# An antibody Fv against an Anoxynatronum SH3 protein

The target was the variant SH3 domain-containing protein from Anoxynatronum.

Target sequence: MKYQVIRRHEPDTDNPIRLIKGELVIPGEEATYWKNWTHCTTPGGEKAGWVPAQILKETARGTVVAEDYDAIELTVEAGQILELLKVLNEWGWCRTSEGVDGWVPMENLAPAEA

Starting Fv, numbered sequentially along each chain: VH: EVKLLESGPGLVQPSQTLSLTCTVSGFLPRFTLVSWVRQPPGKGLEWIAAIAMKGTEYYNSALKSRLSINRDTSKSQVFLKMNSLQTEDTAIYFCTRLERMGSRVYWGPGTMVTVSS VL: DIQMTQSPPSLSASLGDKVTITCQASQDISALLAWYQQKPGKAPRQLIRYASTLSLGTPSRFSGSGSGRDFSFSISNVASEDIASYYCLQFLKGDTFGAGTKLEIK

Modelled complex:
């Protein structure tokens, strides 16, 4: 499904968290304003970032991610056309015309006209 | 282009109710998400209230008994009411955009509210 | 509620100095802290988010660090346009601003 960027988006960080299925994380407390996002760190402190609560799993070893996850966001400009691949917690996983994938807030997007 | 603009009465008397409006542009209507922050003259910033996704309301606990926040997404407006005003409520009132995960980047210019008899 | 203790309440610096402002949270807030600059009569401007990430348009002489409970904010090579009040904000549980730090140039 094609979407048009209605307002520029720029990533919150230049070091997005990236996790492999089964990797252990230390979840922070639930933030007040945005349900289903948890700010996590890794045990060594090397990685930190927002992780969808839907992919966190409690195990005997602690909290792990149930699937590979990449928190990378796209830098996108108003008027740009993206392919929306999936939506999670009001964020869209999108693909640019150059084939680059990443998250964009749904608030920055509107359906493109057919 | 993102813009927030506060409007309010300017001068009010003690014991009256304050009514403020924040008009938001640059977002789809369902993303009319706003936080209110006030600043008494010469003093620091104080968070007051927020309205978040799905209309969930949050209030500063010290002020909660006097506050209500609501919105009309069809007009991209957020409304703040504060009852039982006192002179200590004199401040500039800002609305600010409630960004992803609570960060605040976009602010209105503020509106001065003077509570005086 | 999370309390934020910001210090010092005021600073006096010479042009070219390095200054440092600190904020301490009453509980672990991870890196969910931002720093704001406010000039007289203006709305606050976010300079730093997530404790250390420069917001768009923030000059590189501004920096932030910290995680957990202890955070610091520094201005290197202080310039006359840096005369302002500075505030930290925690945004993990609701919002709490620090009390502010007024920077003056002597």

All the structures and binding effects described here came from computer predictions, and none was measured at the bench.

## The heavy-chain loops and their neighbors

The first candidate carried VH L28→F/R100→F and VL L32→Y. In its parent, the starting Fv, VH L28 rested on target I6, and VL L32 on target H39 and W50. VH R100 lay against target W91 and formed salt bridges with D12 and E73.

Predicted affinity was lower, and the parent stayed. The candidate could not be placed reliably on the target, so there were no new contacts to explain why.

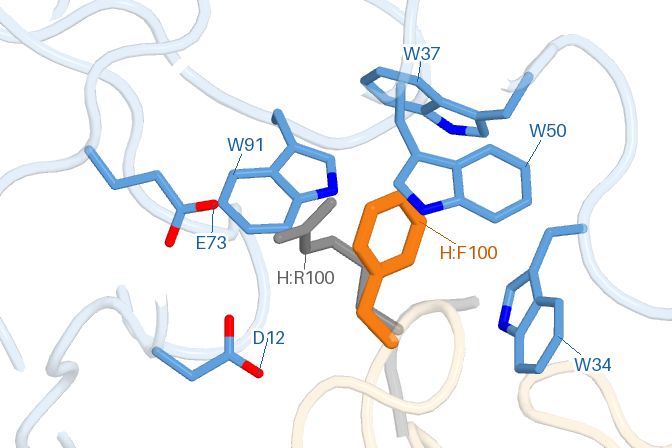
VH R100→F near target D12, W34, W37 and W91, with the old side chain gray, the new one orange and target residues blue. The close-ups each come from a single predicted structure, whose polar contacts are dashed; the description keeps to bonds found in a majority of the models.

Next came VH A50→Q/R104→Y. Both old residues met target Y33, the alanine through packing and the arginine through a hydrogen bond.

This was a far poorer predicted binder, with no dependable pose. Glutamine may have crowded the target tyrosine, or the hydrogen bond may have been missed.

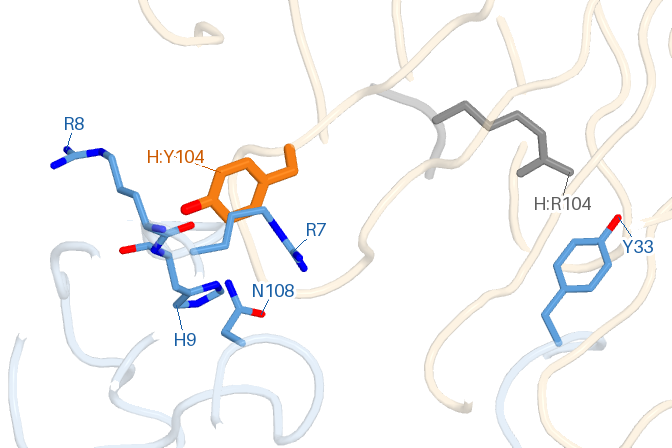
VH R104→Y, laid onto the parent's pose, near target R7, H9 and Y33.

Then we had VH F27→Y/R30→H with VL S30→K. VH F27 sat against target R7 and E107, VH R30 paired with target E90, and VL S30 hydrogen-bonded to target H39.

The predicted effect was strongly negative, and the geometry was uncertain. One possibility was that a long, charged lysine fitted badly where a short polar residue had reached the histidine.

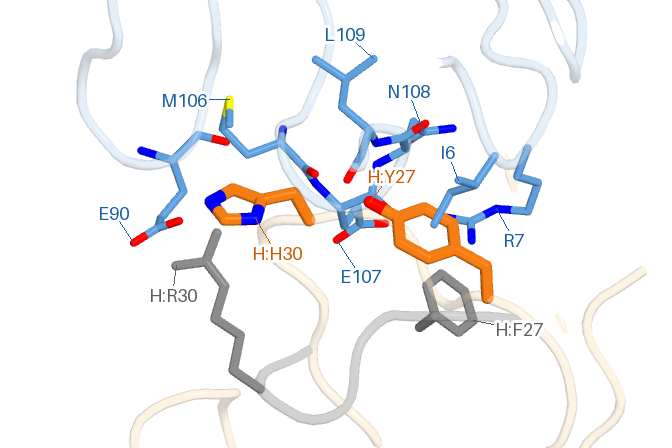
VH F27→Y/R30→H, laid onto the parent's pose, near target R7, E90 and E107.

## The target loop from E29 to Y33

Another candidate combined VH Y58→L with VL R49→K/L92→D. VH Y58 covered target T32 and Y33, VL L92 leaned on target E29 and A31, and both hydrogen-bonded to the target's T32 backbone. VL R49, in the framework, made a salt bridge with target D12.

Predicted affinity was much lower, and no trustworthy complex emerged. Putting an aspartate beside the target's acidic E29 and E30 was plausibly costly, as was removing the tyrosine hydroxyl.

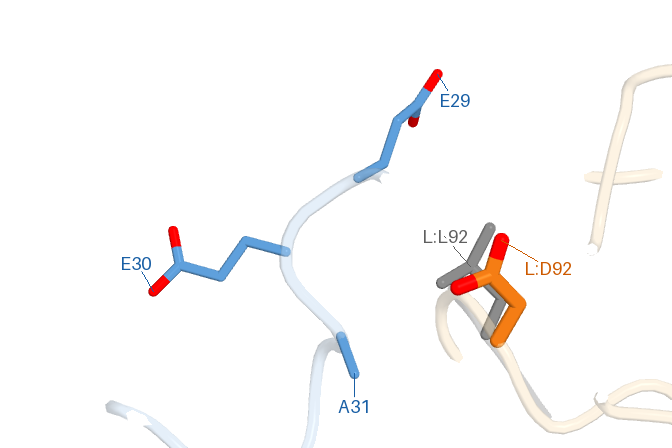
VL L92→D, laid onto the parent's pose, beside target E29, E30 and A31.

VH L28→M/Y58→D with VL L92→G changed those same supports for the target's T32 loop, along with the VH leucine on target I6.

It too was a much poorer predicted binder, without a settled position. Aspartate and glycine offer little nonpolar surface, so the loop may have lost its packing from both chains at once.

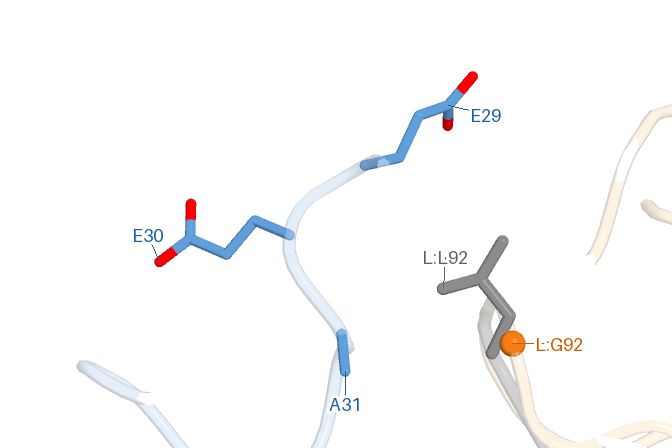
VL L92→G, laid onto the parent's pose, beside target E29, E30 and A31.

## Target D12, the tryptophans and the CDR-H1 edge

We turned to VH A52→G with VL Y50→V. The alanine only grazed target Y33, whereas the tyrosine both packed against and hydrogen-bonded to target D12 and W50.

Predicted affinity was essentially unchanged. VH G52 made no lasting contact, and VL V50 just brushed target D12. Meanwhile, VH R100 traded target E73 for E107 and reached P105, and VH M101 met target D12. That rearrangement may have offset the losses.

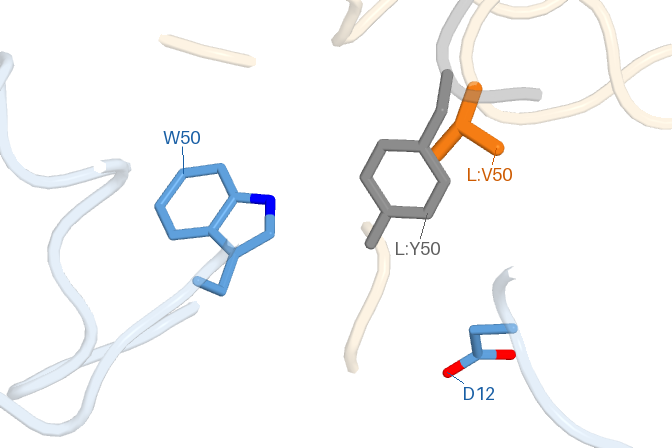
VL Y50→V beside target D12 and W50.

In VH R30→K/L33→F/G102→F, the mutations replaced the arginine paired with target E90, the leucine on target W34, and a glycine lightly touching target Y33 and W34.

Here the predicted effect was large and negative. The complex was poorly defined, so it was only a guess that the added rings lacked room.

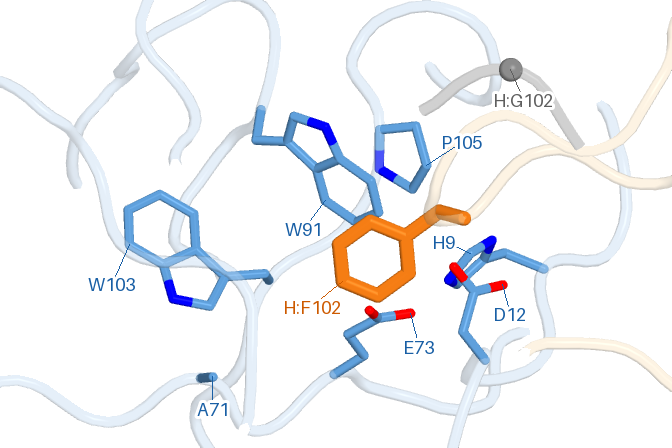
VH G102→F, laid onto the parent's pose, near target D12, E73, W91 and W103.

VH L28→W/R30→N/R97→N followed. The leucine had contacted target I6, and the arginines had formed salt bridges with target E90 and E107, respectively. VH R97 also sat near the like charge of target R7.

Predicted affinity came out far lower, with no clear docking arrangement. The bulky tryptophan or the combined loss of charge could have been responsible.

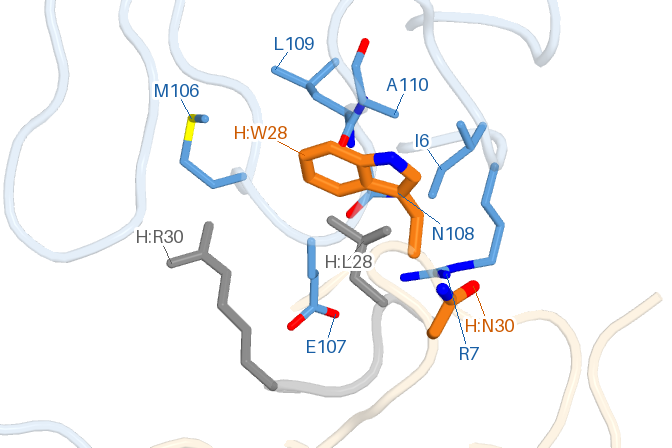
VH L28→W/R30→N, laid onto the parent's pose, near target I6, R7 and E107.

The next candidate joined VH R100→F to VL Y50→L/L56→G. Recall that the arginine engaged target D12, E73 and W91, and the tyrosine target D12 and W50. VL L56 only skimmed target E10.

The predicted effect was about neutral, so the starting Fv remained the parent. VH F100 settled among target W34, W37 and W91, while VL L50 hardly reached target D12 and VL G56 had no stable partner. Aromatic packing may have made up for the lost polar interactions.

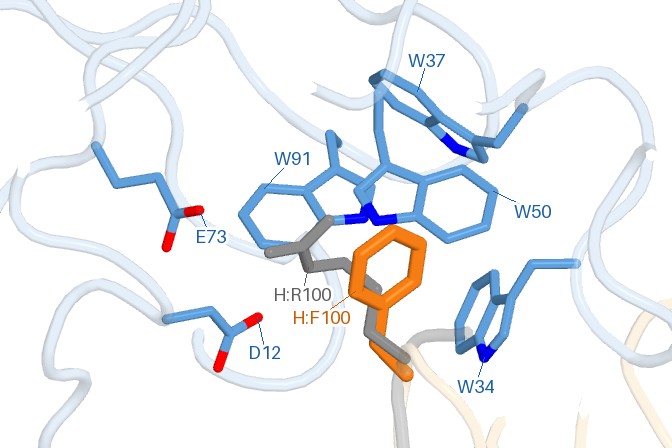
VH R100→F among target D12, W34, W37, E73 and W91.

VH L33→A with VL L32→R replaced two leucines, the first on target W34 and the second on target H39 and W50.

The result was a far poorer predicted binder whose placement was unreliable. Shortening one leucine and swapping the other for a charged residue probably took nonpolar cover away from those rings.

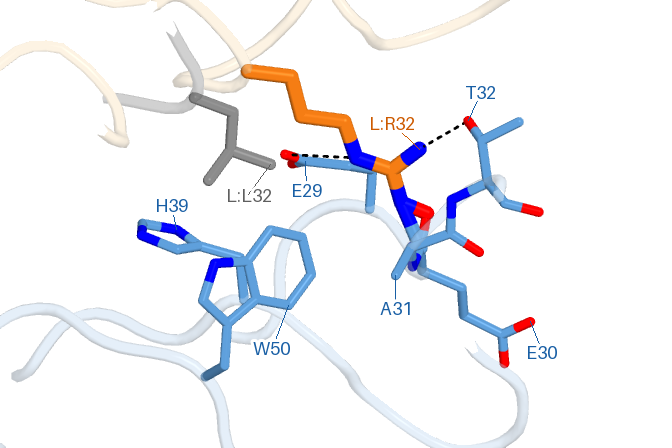
VL L32→R near target E29, T32, H39 and W50.

## The acidic edges and CDR-H3

Now came VH R30→I with VL L92→F. The arginine had been paired with target E90. The leucine had lain on target E29 and A31, with its backbone bonded to that of target T32.

Predicted affinity was higher, and this candidate became the parent. VL F92 kept the leucine's contacts and added hydrogen bonding from its backbone to target T32, while VH I30 found no consistent partner. Elsewhere, VH R100 let go of target E73. The salt bridge to target E90 was evidently dispensable, although neither mutation could be credited alone.

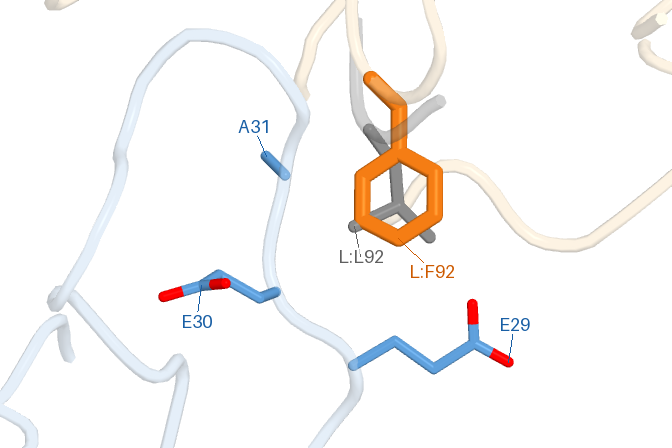
VL L92→F beside target E29, E30 and A31.

On that parent came VH K54→R/M101→L. The lysine made glancing contact with target E90, and the methionine nestled against target W34 and W91.

The predicted effect was sharply negative. Both mutations were chemically conservative, and without a credible pose the drop went unexplained.

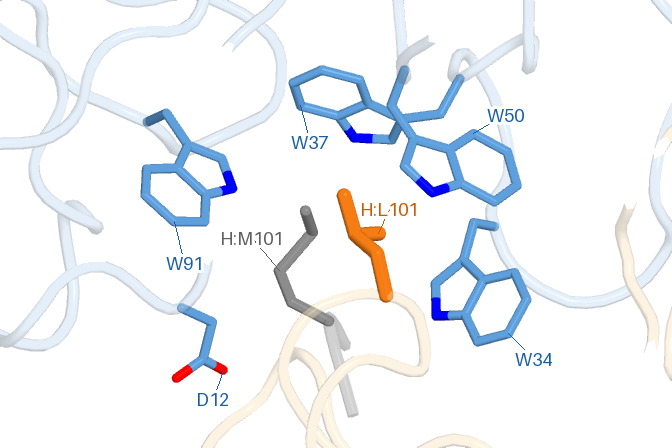
VH M101→L among target W34, W37, W50 and W91.

VH F31→R/L98→F with VL F92→V altered three hydrophobic residues. VH F31 lay on target M106 and E107, VH L98 on target Y33, and VL F92 along target E29, A31 and T32.

Predicted affinity fell a long way, and the arrangement was unresolved. Losing the ring at VH 31, or shortening VL 92, may have left too little packing.

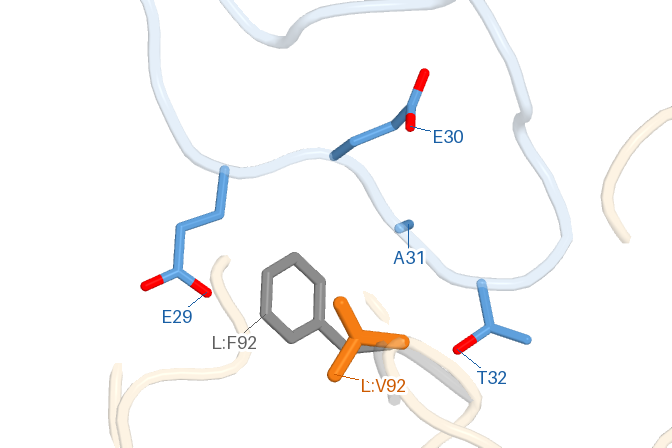
VL F92→V, laid onto the parent's pose, beside target E29, A31 and T32.

## CDR-H3 and the light-chain loops

We then saw VH R100→M with VL S30→N/F91→W. In this parent, the arginine rested on target P105 and paired with E107. VL S30 was only just in reach of target H39, and VL F91 contacted target Y33.

This candidate was a much poorer predicted binder, with no convincing fit. The larger tryptophan might have crowded target Y33, or methionine might have returned too little for the lost salt bridge.

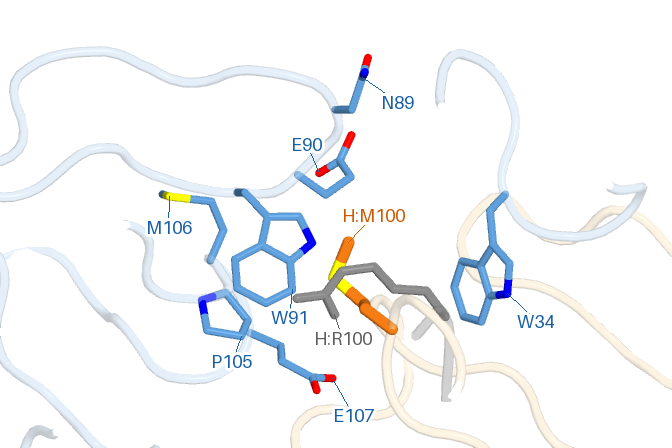
VH R100→M near target W34, W91, P105 and E107.

VH R100→E with VL L32→Y/Y50→W replaced the same arginine, plus the leucine on target W50 and the tyrosine on target D12 and W34.

Predicted affinity was far lower, and no contacts could be read with confidence. A glutamate would likely have repelled target E107, and the bigger light-chain residues may have added strain.

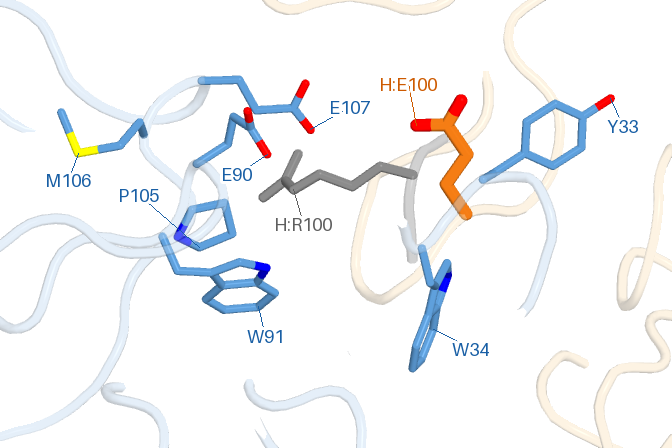
VH R100→E, laid onto the parent's pose, near target E90, W91, P105 and E107.

Another combination was VH R100→F/M101→L with VL S30→N. Again, the arginine had met target P105 and E107, the methionine target W34 and W91, and the serine, faintly, target H39.

The predicted effect was positive, and all three mutations were carried forward. The pose shifted, with VH F100 against target W34, W37 and W91, and VH L101 against target W34, W37 and W50. VL N30 lightly touched target G28 and H39. VH I30 gained packing and a backbone hydrogen bond at target E107, while VH F31 moved from target M106 and E107 to E90.

The hydrophobic pair probably suited the tryptophan cluster. Yet each of these mutations had also appeared in a poorer candidate, which suggested that their value depended on the surrounding residues.

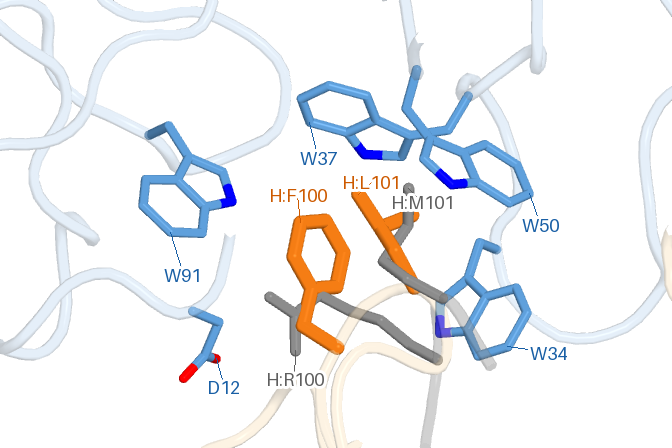
VH R100→F/M101→L among target W34, W37, W50 and W91, with the earlier binder laid onto the new pose.

VH P29→G/L98→I came with VL F92→L, a return to the starting leucine. The proline grazed target E107, and VH L98 now sat on target W34. VL F92 covered target E29 to A31 and bonded to the T32 backbone.

Predicted affinity was much higher, making this the new parent. VH G29 and I98 only brushed target E107 and W34, respectively. VL L92 lay on target E29 and A31, with added hydrogen bonding to T32. Elsewhere, VH I30 reached target E90, VH L33 met target W34, and VL N30 hydrogen-bonded to target H39. VH E99 also left the like charge of target D12. The mutated residues' own contacts explained little, so the gain may have come from the loops settling differently.

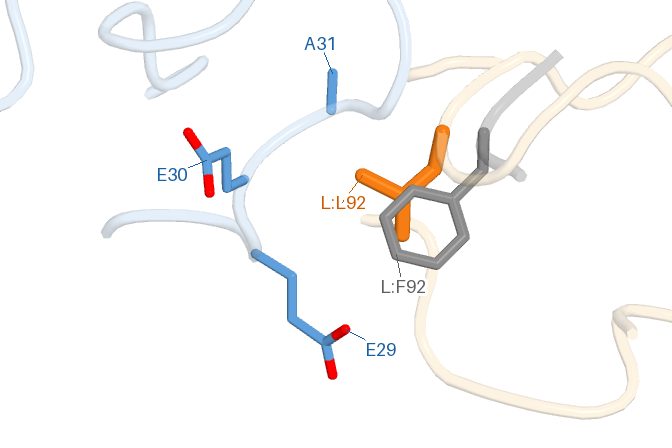
VL F92→L beside target E29, E30 and A31.

VH L101→H was tried with VL L32→F/F91→D. VH L101 had fitted against target W34, W37 and W50, and VL L32 against target H39 and W50. VL F91 scarcely reached target W50.

It was a far poorer predicted binder, and the parent was kept. VH H101 retained target W37 and W50 but lost W34. VL F32 exchanged target H39 for A31, and VL D91 made only slight contact with target A31 and Y33. Hydrogen bonds from VL N30 to target H39 and from VL Y50 to target W50 disappeared. Polar residues were probably a poor match for this aromatic patch.

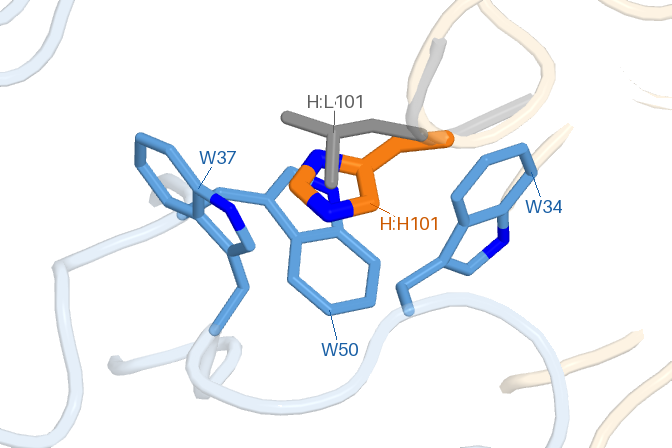
VH L101→H beside target W34, W37 and W50.

## The whole interface

The best design overall carried VH P29→G/R30→I/L98→I/R100→F/M101→L and VL S30→N. It was a far better predicted binder than the starting Fv, and its interface was modelled with confidence.

Final sequence: VH: EVKLLESGPGLVQPSQTLSLTCTVSGFLGIFTLVSWVRQPPGKGLEWIAAIAMKGTEYYNSALKSRLSINRDTSKSQVFLKMNSLQTEDTAIYFCTRIEFLGSRVYWGPGTMVTVSS VL: DIQMTQSPPSLSASLGDKVTITCQASQDINALLAWYQQKPGKAPRQLIRYASTLSLGTPSRFSGSGSGRDFSFSISNVASEDIASYYCLQFLKGDTFGAGTKLEIK

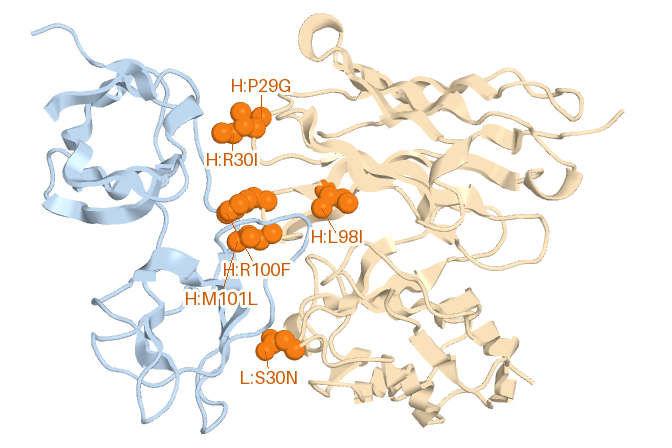
The final complex, with the target pale blue, the binder pale orange and side chains that differ from the start as orange spheres.

So what did this target want? At the center, the predictions favored hydrophobic cover for target W34, W37, W50 and W91: phenylalanine at VH 100 and leucine at VH 101, flanked by leucines at VH 33 and VL 32.

Along the target's E29 to Y33 loop, they favored leucine at VL 92 and tyrosine at VH 58, backed by main-chain hydrogen bonds to target T32. VL K93 paired with target E29, VL D95 bonded to target Y33, and a short polar asparagine at VL 30 reached target H39. On the other edge, nonpolar VH F27, I30 and F31 covered the surface around target R7, E90 and E107, with VH K54 supplying a salt bridge to target E90.

The predictions disfavored candidates with acidic residues at VL 92 or VH 100, small residues at VL 92, or polar replacements for the leucines on the tryptophans. Added bulk at VH 33 or VL 32 also went with lower predicted affinity. Every candidate carried several mutations, so these preferences described combinations, and none was established for a single residue alone.